Refining a nanobody against a bacterial peroxiredoxin

The target, a glutathione-dependent peroxiredoxin from Rhodospirillales: MRGRGDKVPEVTFRLRCDGQWLEKSSAELFQGRTVVVFAVPGAFSSACSGRHLPGYVALARNIKRMGIDEIFCIAVNDAFVMNAWARDQGVEDEVTLLPDGNGDFTRAMGMLVDKSRLGFGQRSWRYSMVVRDGVIARIFVEDRDGGEDPFAVSDAITLLDHLDEEAAVAAAG

The starting nanobody: QVQLVESGGGLVQAEGSLRLSCLVSGDIPDIYIIGWYRQAPGKQREFVARILGDSRIRYADSVRGRFTISKDNSKKTLYLQMGSLQPEDTAVYYCRLLSDLPYWGQGTQVTVSS

Predicted starting complex, target first:
């Protein structure tokens, strides 16, 4: 499992934009930038649609004002599903949805989980992280012993609180 | 714009108690993060306690069990009840609020004598 100090996986995401396929590499997404990533078990699921994504959308401006260039949402879903989800949620430029449909990023992160009991197949565990120039600066992983789908530390409020604490301590006063 | 004014600092003997207040004024949104930091002479500023936007509370390990953070929304006031004070708690205590922008108060001095 990747954590603080590790580089993010080198993968290529396949997006669908304006009827055309578009490839985005990890380098294009992460190099030279400070970004927030949050990962969800899947588009359209109740906690993801009702709490996780809306939280990051609502606080996107606050997070970006703390020096964050972009906010990415990763799920093990194809680009068609992710695009439909963005429309359903009314997401514009607050959060960029990254389809990890083959699970390459999620597997390399060590976050791939078997959700076959629910009929979902392989999905992402719920987590969030701050990534600086492709290196994981902080990661919040939901407790593997917290049940089927815990949601306690990867939310946008926790992430923003972390960023603010860093800023507060860094200012010598 | 938000303004923060701390009060309640002073000189107290070890094992004593103080209550700090932070009066919040201005355009305050419904959701914000607010808390206390402190800075002793020659040391880095450190986190003390915070109330998150969803009302979760966090404490630094060094103060857990001795300090209690609370707020009174009707009075727009944040409190820090400090008990079992020790000389190492001597510092300037700052109120910090994060809404769309971060805001600091001017600080209040707490001095704990042996």
């Amino acid at each position: 499992m990747r954590g603080r100090g590790d580089k993010v996986p080198e993968v290529t995401f396949r997006l669908r934009c304006d009827g055309q396929w578009l490839e985005k590499s990890s380098a294009e997404l992460f190099q030279g930038r400070t970004v927030v990533v949050f990962a969800v078990p899947g588009a359209f699921s109740s906690a993801c649609s009702g709490r996780h994504l809306p939280g990051y959308v609502a606080l996107a401006r606050n997070i970006k004002r703390m020096g964050i260039d972009e906010i990415f949402c990763i799920a093990v879903n194809d680009a068609f599903v992710m695009n439909a989800w963005a429309r359903d949620q009314g997401v514009e430029d607050e959060v960029t949805l990254l389809p990890d449909g083959n699970g390459d990023f999620t597997r390399a992160m060590g976050m791939l989980v078997d959700k076959s009991r629910l009929g979902f197949g392989q999905r992402s565990w719920r987590y969030s992280m701050v990534v600086r120039d492709g290196v994981i600066a902080r990661i919040f992983v939901e407790d593997r012993d917290g049940g089927e789908d815990p949601f306690a530390v990867s939310d946008a409020i926790t992430l923003l609180d972390h960023l603010d604490e860093e800023a507060a301590v860094a200012a010598a006063g | 714009q938000v303004q923060l004014v701390e009060s309640g600092g002073g000189l107290v003997q070890a094992e004593g108690s103080l209550r700090l207040s932070c009066l919040v004024s201005g355009d305050i949104p419904d959701i914000y993060i607010i808390g206390w930091y402190r800075q002793a002479p020659g040391k880095q500023r450190e986190f003390v306690a915070r109330i998150l936007g969803d009302s979760r509370i966090r404490y630094a390990d060094s103060v857990r069990g001795r300090f209690t953070i609370s707020k009174d929304n009707s009075k727009k006031t944040l409190y820090l009840q400090m008990g079992s004070l020790q000389p190492e708690d001597t510092a300037v205590y700052y109120c910090r609020l994060l809404s769309d922008l971060p805001y600091w108060g001017q600080g209040t001095q707490v001095t704990v004598s042996s």

The site centers on a helical stretch near the target's C-terminus, where acidic D161, D164 and E165 sit among nonpolar I157, L160 and A168. D155 lies in the preceding loop, and N62 and R65 on another helix. Residues are numbered sequentially along each chain, not by an antibody scheme. All structures and binding effects here are computed, not measured.

Every change is made in the nanobody and compared with the current lead, initially the starting design.

Q: In CDR2, L52 packs against target I157 and D161, while in CDR3 the backbone of S99 hydrogen-bonds to target N62. What does L52M/S99N do?

A: It brings a large predicted loss, and the nanobody can no longer be placed reliably on the target. Flexible methionine may fill leucine's space poorly, but the asparagine could also be responsible.

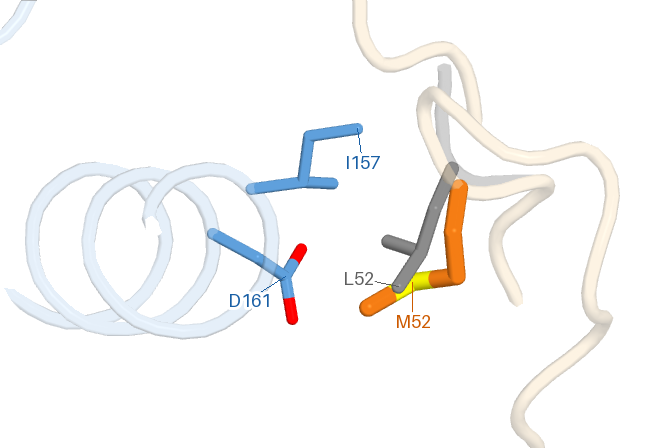
L52M on the earlier pose beside target I157 and D161, with the old side chain gray, the new one orange and target residues blue. Only one of the repeated predictions is pictured each time, with dashes for its possible hydrogen bonds; the discussion ignores those that don't recur across predictions.

Q: CDR2's R50 forms salt bridges with target D161 and D164. R56 pairs with target D155 and hydrogen-bonds to T158 and the A152 backbone. How does R50Y/R56W fare?

A: Predicted affinity decreases sharply, and no dependable binding mode emerges. Both aromatics remove a positive charge facing acidic residues, a likely cost, though their shares cannot be separated.

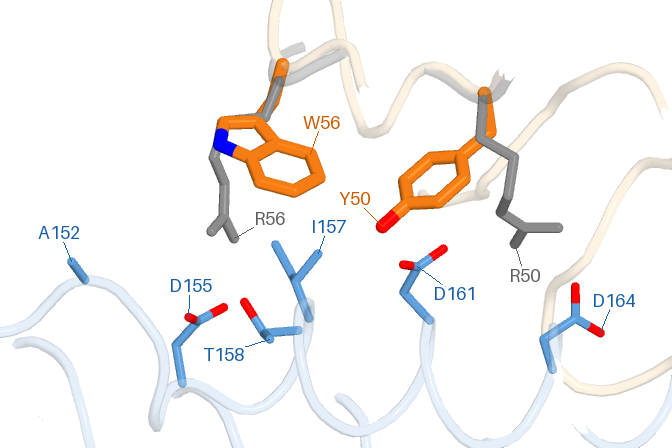
R50Y/R56W on the earlier pose, with target A152, D155, I157, T158, D161 and D164.

Q: L98 in CDR3 rests against target L160 and D164. What happens with its isomer, in L98I?

A: The variant ranks far lower, with an uncertain binding position. Isoleucine is similarly hydrophobic but branches closer to the backbone, so shape probably matters here.

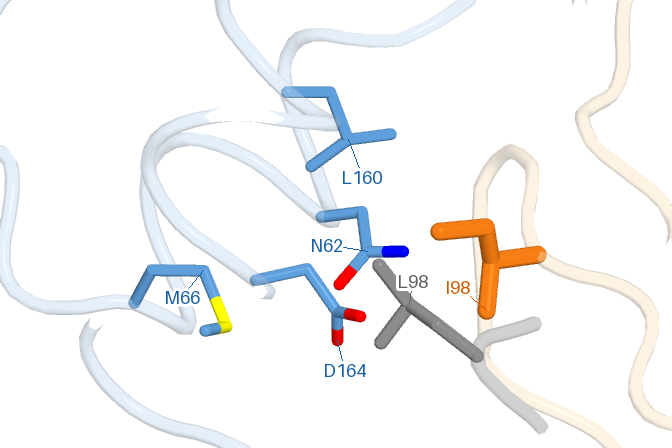
L98I with target N62, M66, L160 and D164.

Q: What about R56N/L98K, which replaces the arginine at target D155 and the leucine at target L160 and D164?

A: The pair is computed to be strongly unfavorable and yields no convincing complex. Asparagine is too short and neutral to mimic arginine. Lysine could in principle pair with D164, but may also put charge against nonpolar L160.

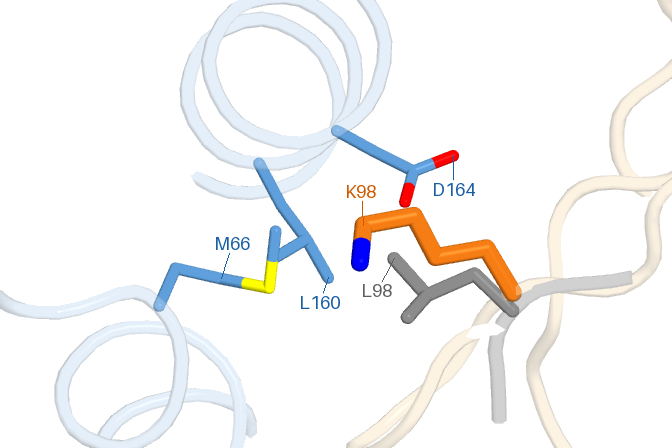
L98K on the earlier pose, with target M66, L160 and D164.

Q: R50M/L98M puts methionine in place of both the arginine bridging target D161 and D164 and the leucine touching target L160. What is the effect?

A: This is predicted to impair binding severely, leaving the orientation unresolved. Methionine cannot make salt bridges and lacks leucine's branched shape, and either difference could matter.

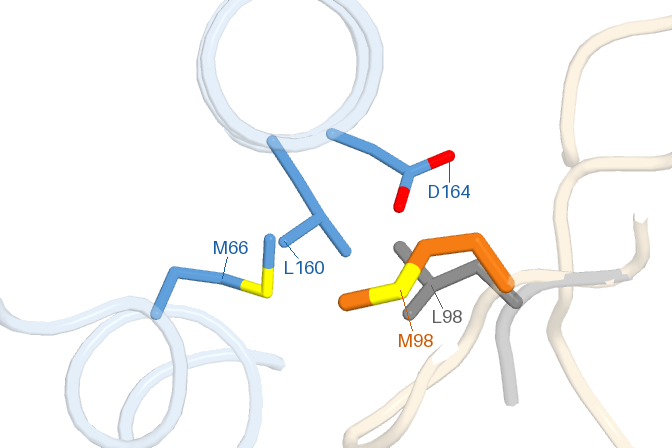
L98M on the earlier pose, with target M66, L160 and D164.

Q: How does an aromatic ring, L98Y, compare with the leucine against target L160 and D164?

A: The result is a large predicted loss, without a trustworthy placement. Taken with L98I, this suggests a spot closely fitted to leucine, where tyrosine may be too bulky.

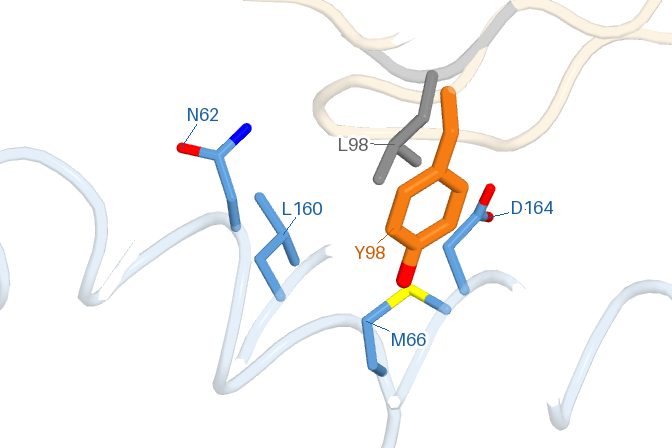
L98Y on the earlier pose, with target N62, M66, L160 and D164.

Q: L52 contacts target I157 and D161, and CDR3's D100 makes a backbone hydrogen bond to target R65. Where does L52I/D100Y rank?

A: Far lower, and how it would dock is unclear. Altered branching at 52 may disturb packing, or removing the negative charge at 100 may weaken attraction to nearby target arginines.

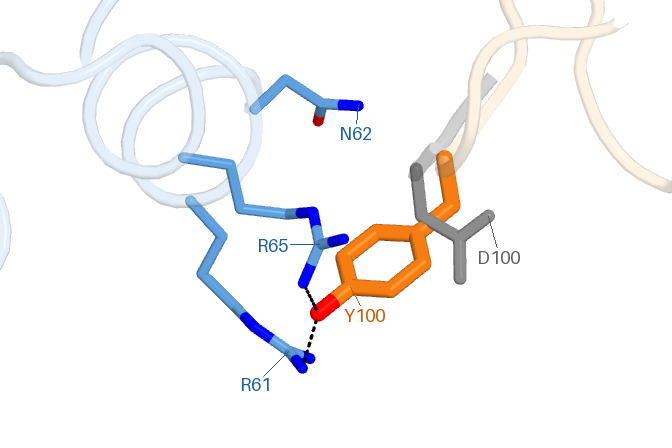
D100Y with target R61, N62 and R65.

Q: S99 bonds through its backbone to target N62, and L101, also in CDR3, only grazes target R65. What comes of S99I/L101Y?

A: Predicted affinity decreases. I99 keeps the backbone bond, Y101 makes no lasting contact with the target, and nanobody R50 adds packing against target D161. These small shifts do not explain the loss.

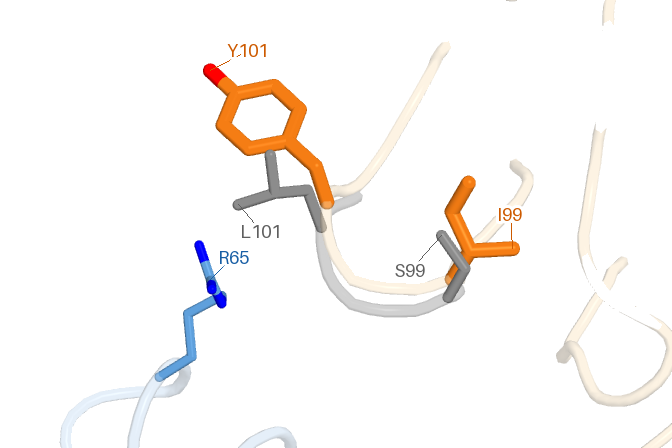
S99I/L101Y with target R65.

Q: R50 pairs with target D161 and D164, and its CDR2 neighbor R58 with D161 and E165. What does R50H/R58M do?

A: It is computed to be highly unfavorable, and no reliable complex forms. Histidine is mostly neutral and methionine uncharged, so the acidic patch probably loses much of its charge pairing.

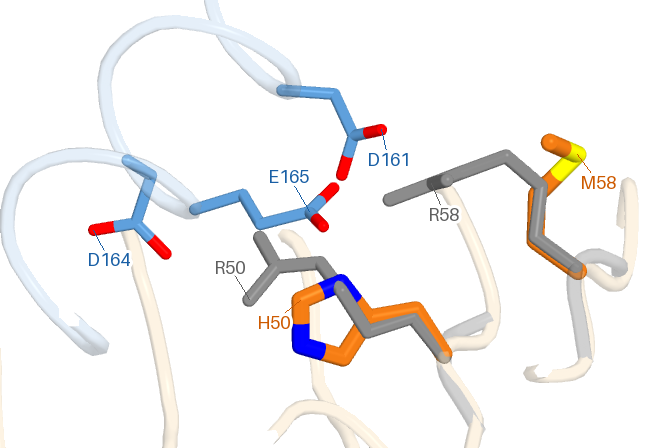
R50H/R58M on the earlier pose, with target D161, D164 and E165.

Q: D54 in CDR2 packs against target I157 and sits near the like-charged D155. How does the longer acid in D54E fare?

A: Predicted affinity decreases steeply. E54 holds no steady contact with the target, so the packing on I157 is gone. That alone hardly explains so large a drop; the short aspartate may also help shape its loop.

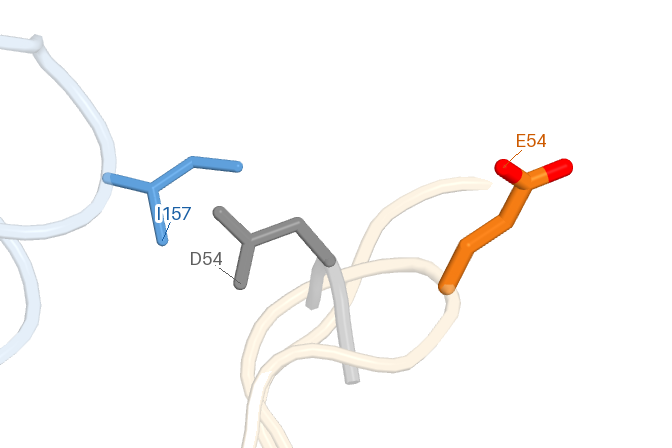
D54E with target I157.

Q: G53 in CDR2 just brushes target I157. What happens when G53I gives it a side chain?

A: There is a predicted gain, and this variant becomes the current lead. I53 packs against target L59 and I157. It likely covers a hydrophobic surface that glycine leaves unused, while the neighboring salt bridges remain.

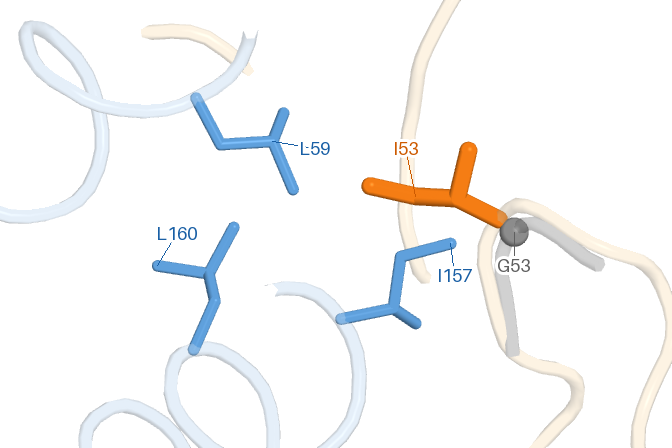
G53I with target L59, I157 and L160.

Q: With I53 in place, L52 still lies against target I157 and D161. What is the effect of L52Y?

A: It is predicted to impair binding greatly, and the nanobody finds no well-defined position. This round isolates 52, and suggests that a large, rigid ring fits poorly where leucine sits.

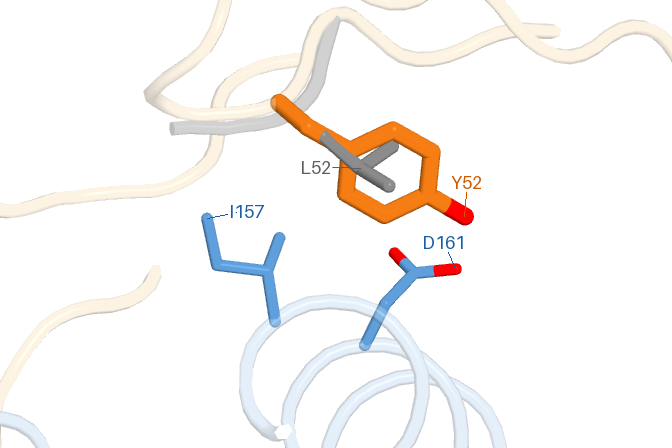
L52Y on the earlier pose, with target I157 and D161.

Q: In the current lead, D100 forms a salt bridge with target R61, and L52 covers target I157 and D161. How does L52G/D100W compare?

A: It ranks much lower, with no credible docking arrangement. Glycine removes the packing side chain and tryptophan cannot form the salt bridge, so both are plausible causes.

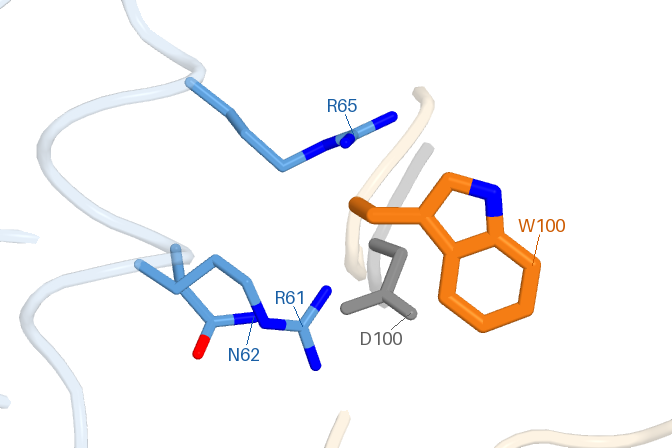
D100W on the earlier pose, with target R61, N62 and R65.

Q: R50 both packs against and pairs with target D161 and D164, while L52 touches target I157 and D161. What does R50K/L52P bring?

A: A large predicted loss, with the binding mode left uncertain. Lysine keeps the charge but lacks arginine's broad hydrogen-bonding tip, and proline may distort CDR2. The round cannot tell us whether lysine alone is tolerated.

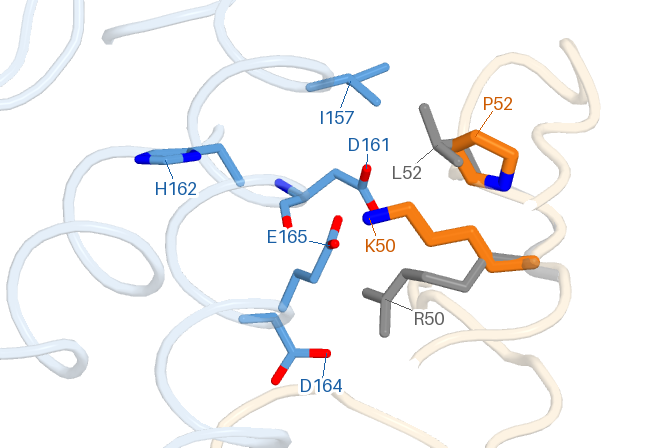
R50K/L52P on the earlier pose, with target I157, D161, H162, D164 and E165.

Q: I33 in CDR1 packs against target L160 and D161, and S99 now only lightly touches target N62. How does I33M/S99T fare?

A: Predicted affinity increases, and both changes join the current lead. M33 touches the same target residues as isoleucine, and T99 restores the backbone hydrogen bond to N62. Methionine may settle better against the helix, or threonine may steady CDR3, but neither is tested alone.

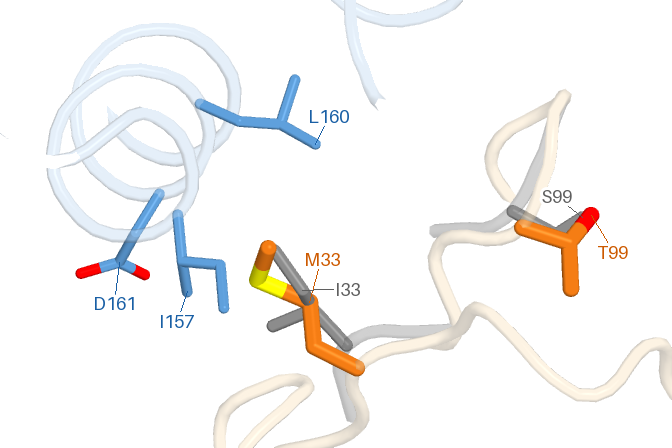
I33M/S99T with target I157, L160 and D161.

The best design overall carries I33M/G53I/S99T. It ranks far higher than the start, and its interface is predicted with confidence.

Its sequence: QVQLVESGGGLVQAEGSLRLSCLVSGDIPDIYMIGWYRQAPGKQREFVARILIDSRIRYADSVRGRFTISKDNSKKTLYLQMGSLQPEDTAVYYCRLLTDLPYWGQGTQVTVSS

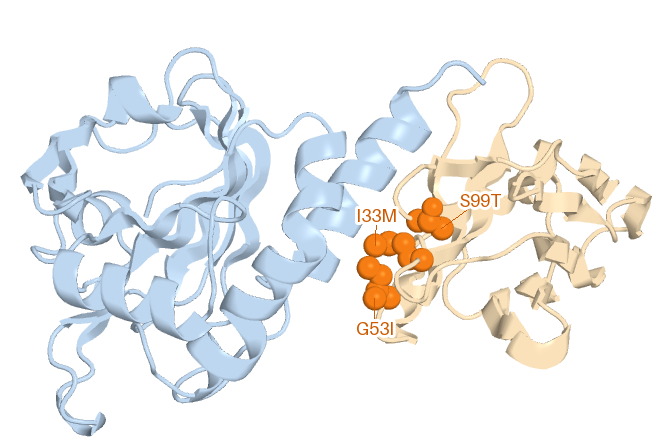
The whole final complex, with the target pale blue, the nanobody pale orange and side chains that differ from the start as orange spheres.

What does this target want from a binder? The predictions favor positive charge along its acidic face: nanobody R50 at target D161 and D164, R56 at D155, and R58 at D161 and E165. Every variant replacing one of these ranks far lower, although each carries a second change. Nanobody R96, never varied, also pairs with target D164.

Beside those charges, the predictions favor well-fitted aliphatic side chains: leucine at nanobody 52 and 98, against target I157 and L160 respectively, and isoleucine at 53, reaching target L59 and I157. Methionine at 33 and threonine at 99 are favored as a pair. At the edges, the favored design keeps D54 against target I157 and D100 near target R61 and R65, while untested framework residues Y37, F47 and W104 cover target A168 and E165.

The models argue against removing the interface arginines, putting tyrosine at 52 or 98, or assuming that swaps as mild as L98I and D54E are harmless. The clearest predicted gain from a single change comes from adding a hydrophobic side chain where the nanobody has almost no contact to lose.